# Minibinder design against a bacterial family 4 glycosyl hydrolase

The target is a bacterial alpha-galactosidase/6-phospho-beta-glucosidase of glycosyl hydrolase family 4, possibly a single domain of it.

Target sequence: MNKITFMGAGSTVFVRNVLGDCMCTQSLRDWEFALYDIDPVRLQESFEIISAMNRTKGGHGKVTAYLGVENRKEALRGGPIRNQRHPSGPL

Starting minibinder: DEEYGIFIHTKNGGPYKPIDVDKLESEEDLEEVAKEILDMIFDAIDEPKSEKPYQRILAAVKALKAAA

Structure prediction before any mutation:
């Protein structure tokens, strides 16, 4: 699954404006839309807004929230691990 | 303190664009970042490049700078 990750996704205007057009694009609307931030309140707000947009556009995407530094690595990891590309160092 | 950026992962690669808001000093800096985001998105999808999202992406970059 293809993935787009927003670091600093608690900036709701930033994420909404970029993703709003992406979710209208047929080739992108079924991607994972990953939202990362360290602020739990702002991240939850963005997650709810982007999830609602995804539903309005047909629910083809997957919206994922990643909170905190402990989840940063997974937020930046590509989609399904078993695609043709591994993160360097799955060992 | 806050980390901003966009990561895209597809079979064509995994480009990452960090956004250093402290280095966005001029209108040209904001426009350049907006163009880079537009390019990386359309480079990652199998569609003709469209300039339609540019103004909203530019507005997003400006909002990010103002909030920083």
């Amino acid at each position: 699954m293809n993935k787009i990750t927003f670091m600093g996704a608690g900036s709701t205007v930033f994420v909404r404006n970029v993703l709003g057009d992406c979710m209208c694009t047929q080739s992108l609307r079924d991607w994972e839309f990953a939202l990362y931030d360290i602020d739990p309140v702002r991240l939850q707000e963005s997650f709810e807004i982007i999830s609602a947009m995804n539903r309005t556009k047909g629910g083809h995407g997957k919206v994922t929230a990643y909170l905190g530094v402990e989840n940063r690595k997974e937020a930046l990891r590509g989609g399904p691990i078993r695609n043709q590309r591994h993160p360097s160092g799955p060992l | 303190d806050e980390e901003y950026g966009i990561f895209i992962h597809t079979k064509n690669g995994g480009p990452y664009k960090p956004i250093d808001v402290d280095k966005l000093e001029s209108e040209e800096d904001l426009e350049e970042v907006a163009k880079e985001i537009l390019d990386m998105i359309f480079d990652a999808i199998d569609e003709p490049k469209s300039e339609k999202p540019y103004q909203r992406i530019l507005a997003a970059v400006k909002a990010l700078k103002a909030a920083a």

All structures and binding effects described here are computed predictions, and none is a laboratory measurement.

## 1. L64Q

L64Q scores far below the starting design, which remains the parent sequence. L64, in the binder's second helix, packs against F14 on a target helix, whereas the glutamine mutant has no reliable predicted binding position. A polar amide is probably a poor substitute for leucine against this aromatic ring.

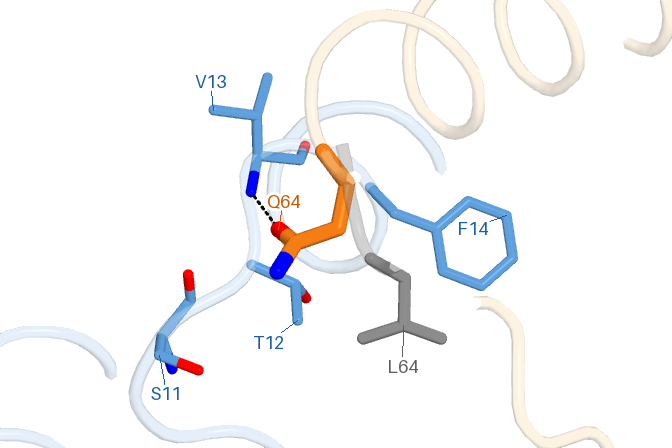
L64Q near target S11, T12, V13 and F14, with the old side chain in gray, the new one in orange and target residues in blue. Only one of the repeated predictions is pictured each time, with dashes for its possible hydrogen bonds; the text follows the consensus of the predictions, so the two can differ.

## 2. H9Q

H9Q is predicted to be helpful and becomes the parent sequence. Position 9 lies in the binder's first strand, where histidine and glutamine both make a backbone hydrogen bond with target K3 and rest against target G78. Binder E2 also gains contact with target G8. The flexible amide may fit this strand edge better, but the unchanged local contacts do not explain the gain.

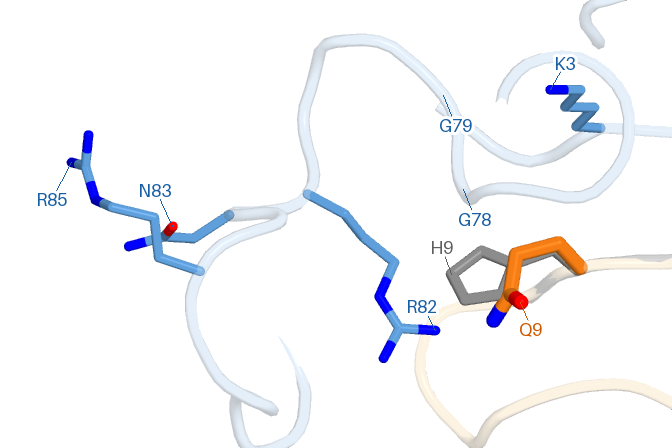
H9Q with target K3, G78, G79, R82, N83 and R85.

## 3. E47S

E47S falls far below the parent sequence and is dropped. From a binder loop, E47 lies against target S27 and hydrogen-bonds to both its side chain and its backbone. Serine keeps no lasting contact, probably because it is too short to reach. New packing between binder I41 and target C22 does not make up the loss.

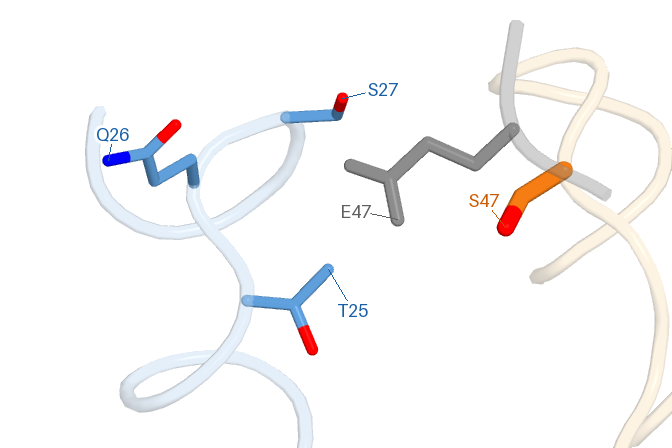
E47S beside target T25, Q26 and S27.

## 4. G14D and A60G

Together, G14D and A60G score above the parent sequence, and both are carried forward. Binder position 14, in the second strand, has no persistent target contact as either residue. In the second helix, A60 packs against target F14 and N17, while glycine only grazes these and V13.

Binder I37 now meets target F14, and binder Q9 hydrogen-bonds to the backbone of target L76 and G78. Packing is lost between binder F7, Q9 and Y16 and target T5, G78 and M7, respectively. Removing the methyl group may let the binder settle differently, but neither change can be credited alone.

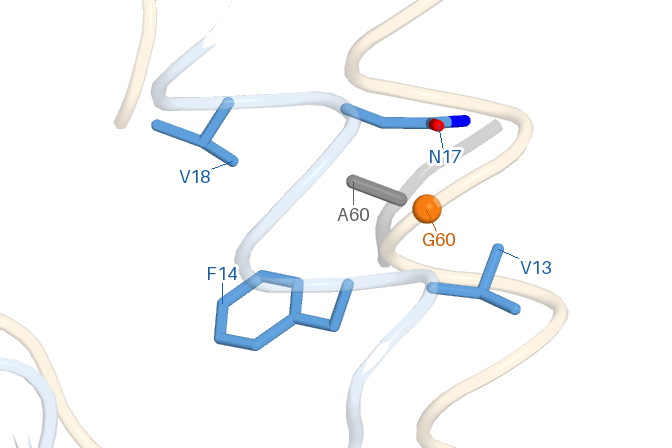
A60G facing target V13, F14, N17 and V18.

## 5. V33A and K52E

The combination of V33A and K52E is predicted to be very harmful and is discarded. Neither V33, in the binder's first helix, nor K52, in a loop, regularly touches the target, yet the mutant cannot be placed with confidence. The smaller side chain or the charge reversal could disturb the binder's own fold, and this mutant cannot distinguish them.

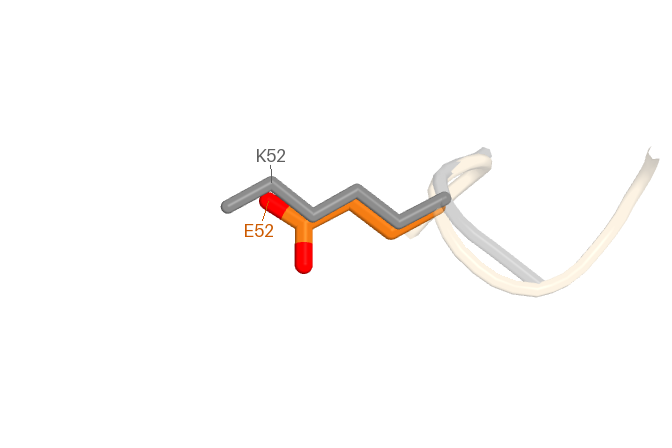
K52E laid onto the earlier design's pose, with no target residue close enough to draw.

## 6. L30K

L30K scores level with the parent sequence and is not kept. This first-helix position has no sustained target contact as leucine or lysine, which may be why it tolerates a charge. Binder I41 picks up target L28 without any overall benefit.

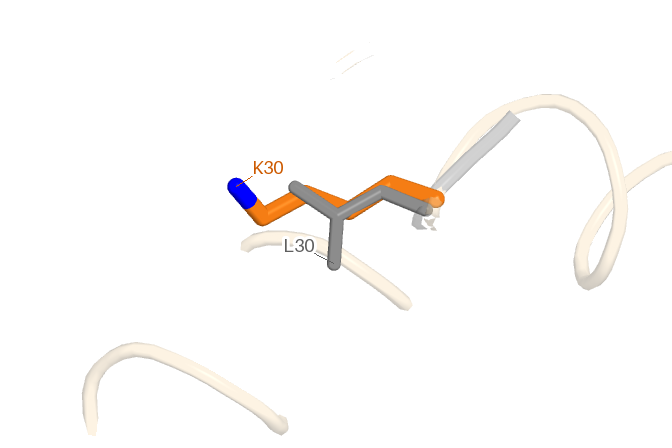
L30K, with no target residue near enough to show.

## 7. V33A

On its own, V33A scores below the parent sequence, which stays in place. Neither side chain holds a target contact, so the cost may come from poorer packing within the binder. The drop is smaller than in mutant 5, suggesting that K52E adds to the damage there.

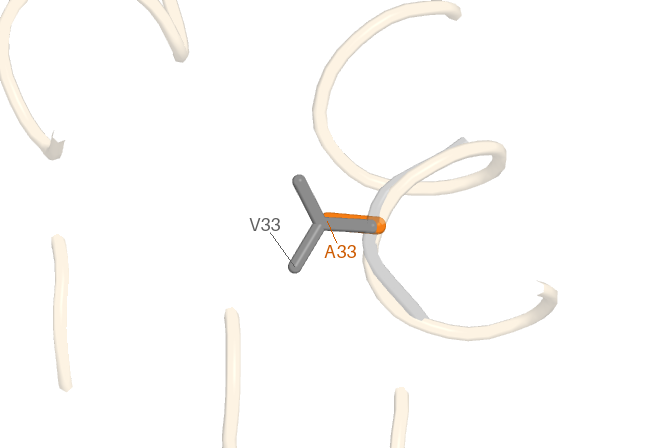
V33A, with no target residue within drawing range.

## 8. K17Y

K17Y is predicted to be harmless but no improvement, so the parent sequence is unchanged. Neither lysine nor tyrosine engages the target from this spot in the binder's second strand, leaving the new ring without a partner across the interface. Binder I41 loses contact with target C22 at no evident cost.

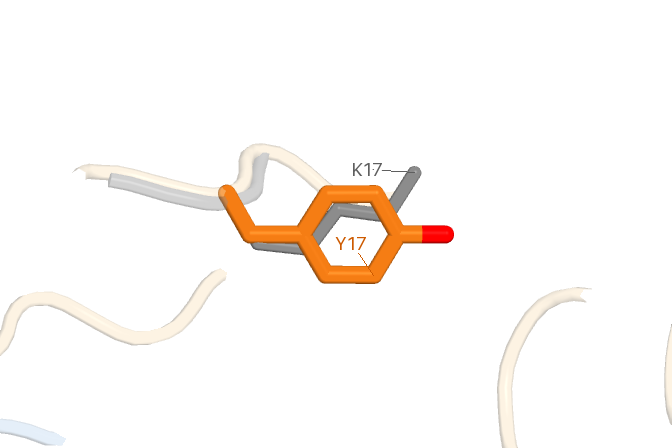
K17Y, with no target residue close enough to appear.

## 9. L30K and K49H

Pairing L30K with K49H puts the mutant far below the parent sequence, and neither change is kept. The binder shifts so that K30 brushes target F14, while loop position 49 still has no regular contact. Binder F7, V33 and I41 gain packing on target M7, F14 and L28, respectively. Binder E2 leaves target D37, and binder E3 loses both its packing on target M7 and its backbone hydrogen bond with G8.

Fraying at this end of the strand pairing plausibly outweighs the new packing. Since L30K alone is neutral, K49H or the combination is the likely cause.

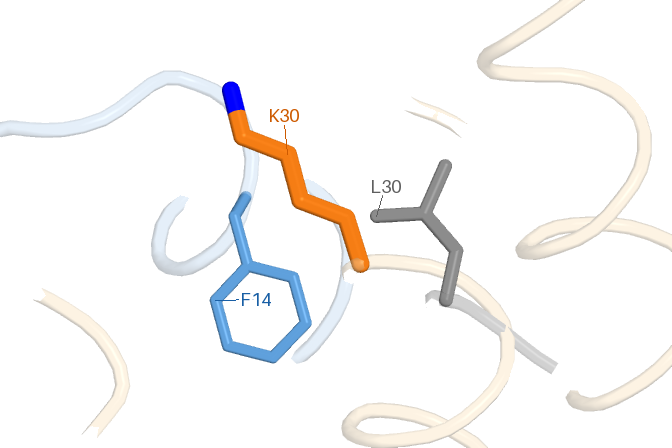
L30K near target F14, with the old binder laid onto the new pose.

## 10. L64A

L64A is predicted to be strongly harmful and is set aside. As with glutamine, leucine's packing on target F14 gives way to a complex with no dependable arrangement. Alanine is nonpolar but short, so the two mutants together suggest that this position needs both bulk and hydrophobic character.

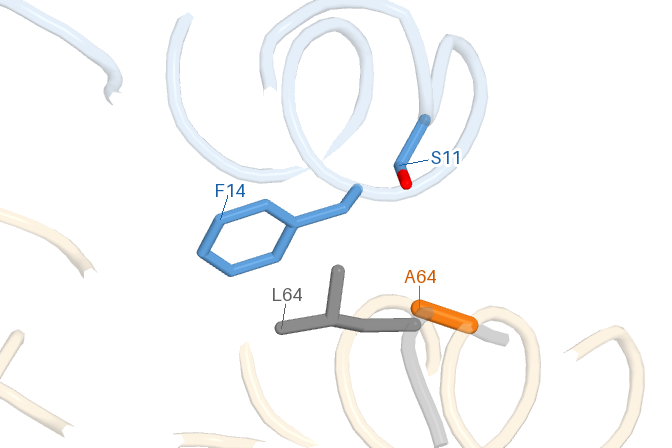
L64A laid onto the earlier design's pose, near target S11 and F14.

## 11. E47Q and R56N

With E47Q and R56N, the mutant scores about the same as the parent sequence and does not replace it. Q47 keeps a hydrogen bond to target S27 but loses the packing there. In the binder's second helix, N56 trades arginine's salt bridge with target D21 for a hydrogen bond, and keeps the backbone hydrogen bond to target N17 without packing against it. Binder I41 gains target I4.

Neutral amides appear able to stand in for these charges, at least as a pair, perhaps because both polar links survive.

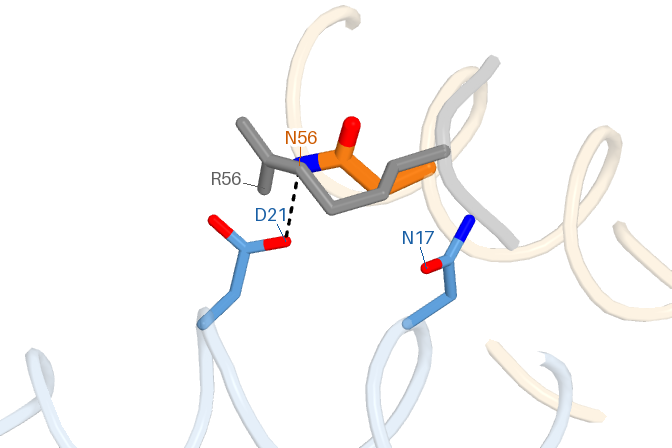
R56N with target N17 and D21.

## 12. I57L

I57L scores far below the parent sequence and is not adopted. In the second helix, isoleucine lightly touches target V18, whereas leucine presses on target N17 and D21, and the binder moves. Binder L30 and V33 gain target F14, and binder Q9 packs on target K3. As in mutant 9, binder E2 leaves target D37 and binder E3 loses its hold on target M7 and G8.

The two side chains are the same size but branch differently, so shape probably matters at this position.

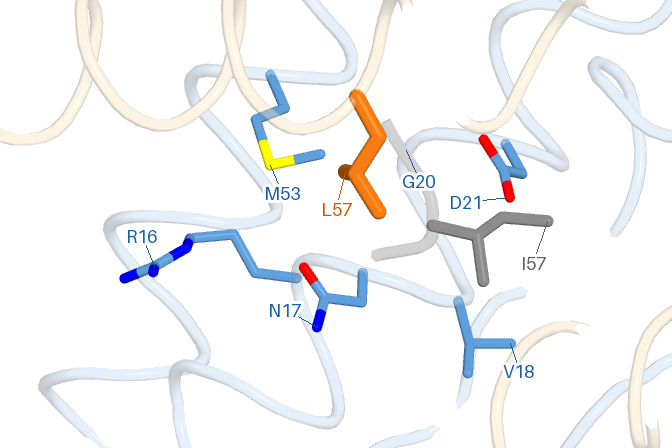
I57L with target R16, N17, V18, G20, D21 and M53, with the old binder laid onto the new pose.

## 13. P15V

The prediction for P15V is helpful, and this mutant becomes the parent sequence. Neither residue makes a stable target contact from the binder's second strand. Valine suits strands and restores the backbone NH that proline lacks, so it may steady the fold. Binder I41 gains target L28, but that also happens in the neutral mutant 6 and is unlikely to be the whole explanation.

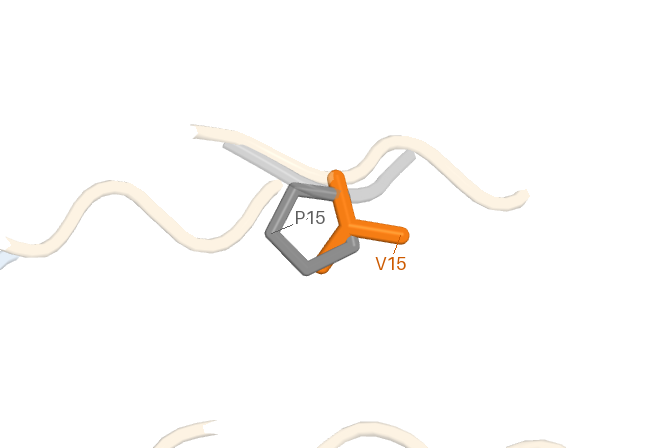
P15V, with no target residue near enough to draw.

## 14. E2Q

E2Q makes essentially no predicted difference and is not carried forward. Near the binder's N terminus, E2 sits close to the like charge of target D37. Glutamine removes that pairing, packs on target G8, D37 and I38, and hydrogen-bonds to the I38 backbone. These apparently favorable contacts bring no gain, perhaps because a flexible chain end contributes little.

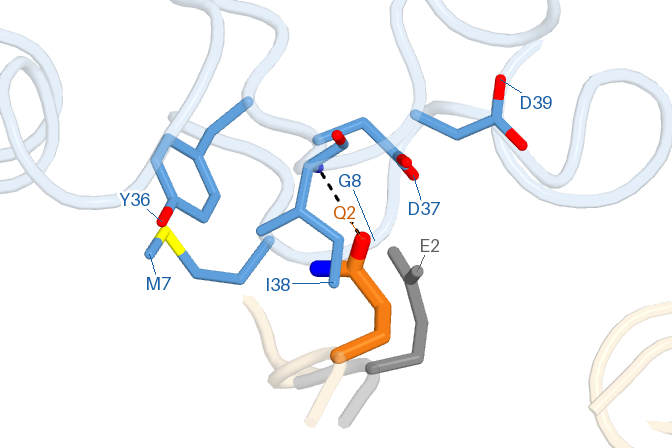
E2Q among target M7, G8, Y36, D37, I38 and D39.

## 15. R56Y and V61F

R56Y with V61F lands far below the parent sequence, and both are dropped. Y56 lies against target D21 but lacks arginine's salt bridge to it and the backbone hydrogen bond to target N17. Further along the helix, V61 skims target F14, while F61 has no consistent contact.

Binder F42 gains target T25 and L28, and binder I57 gains target D21. However, binder E2, E3 and I6 lose target D37, M7 and F14, respectively. Two bulky rings may unseat the helix, though their separate effects are unknown.

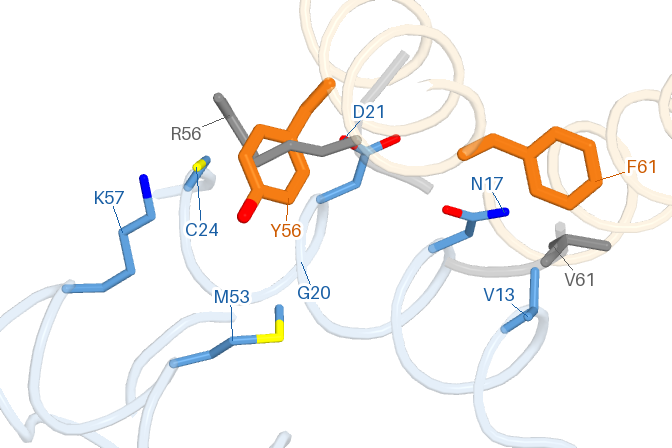
R56Y and V61F with target V13, N17, G20, D21, C24, M53 and K57, with the old binder laid onto the new pose.

## 16. E47T and P53Y

E47T plus P53Y is predicted to be harmful, leaving the parent sequence as it is. Threonine loses glutamate's hydrogen bonds to target S27 and only just reaches that residue. In the second helix, tyrosine packs on target D21 as proline does. The result fits the idea that position 47 needs a longer polar side chain, although P53Y may contribute.

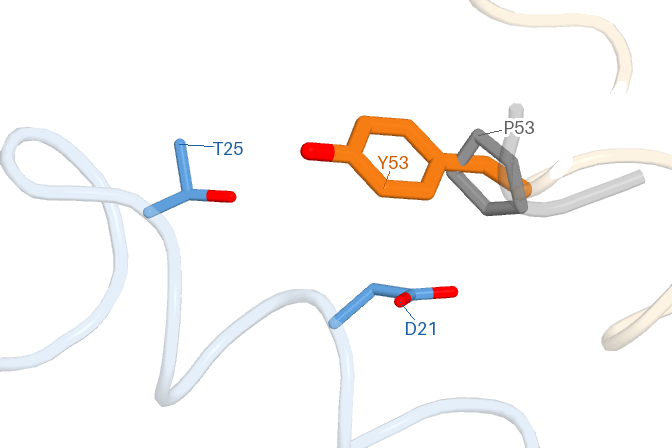
P53Y near target D21 and T25.

## 17. G60V

G60V scores far below the parent sequence and is not retained. Valine packs on target F14 and N17, which glycine merely brushes. Meanwhile, binder R56 loses its backbone hydrogen bond to target N17, and binder A63 loses target V13. The branched side chain probably props the two helices apart, where glycine or the original alanine leaves them room to meet.

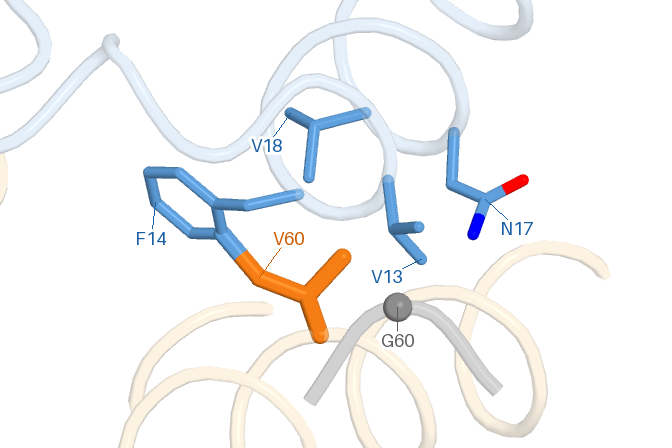
G60V against target V13, F14, N17 and V18.

## 18. D1V

D1V comes in below the parent sequence and is left out. Aspartate and valine both make only glancing contact with target I38 from the binder's N terminus. A charged residue may suit a chain end better, but the contacts offer no explanation.

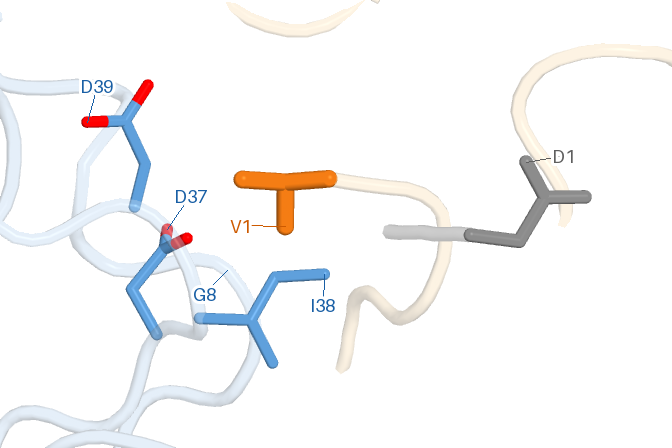
D1V near target G8, D37, I38 and D39, with the old binder laid onto the new pose.

## Final design

The best design is mutant 13, carrying H9Q, G14D, P15V and A60G. It scores far above the starting design and has a confidently predicted interface. In this model, binder D14 forms a salt bridge with target R82, a contact not consistently present when G14D first appears.

Final sequence: DEEYGIFIQTKNGDVYKPIDVDKLESEEDLEEVAKEILDMIFDAIDEPKSEKPYQRILAGVKALKAAA

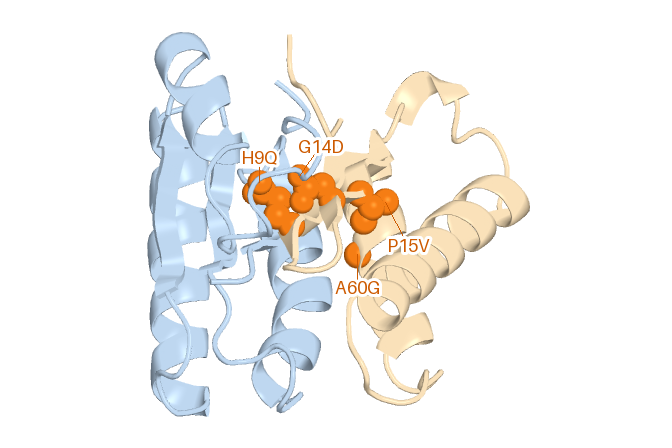
The final complex, with the target in pale blue, the binder in pale orange and side chains that differ from the start as orange spheres.

## What this target wants from a binder

The predictions favor a binder strand paired with the target backbone, joining binder E3, G5, F7 and Q9 to target G8, M7, T5 and K3. Binder E3 also forms a salt bridge with target R72, and Q9 reaches the backbone of target L76 and G78.

Nonpolar side chains cover the adjoining surface. Binder I6, I19, I37 and L64 surround target F14, while binder I8, I41 and I45 cover the patch around target I4, L28 and W31. Of these, only L64 is tested, and it appears to need its hydrophobic bulk.

Along the target helix, the models prefer glycine or alanine at binder position 60, isoleucine over leucine at 57, and a polar partner for target D21 at 56. Binder position 47 does best with a long hydrogen-bonding side chain that reaches target S27. Away from the interface, valine is favored at binder positions 15 and 33.

The predictions argue against shortening binder residues 47 or 64, making 64 polar, crowding 60, placing aromatic rings at both 56 and 61, or putting valine at the N terminus. Extra packing is no sure predicted gain, particularly when it comes with binder E3 pulling away from the target strand.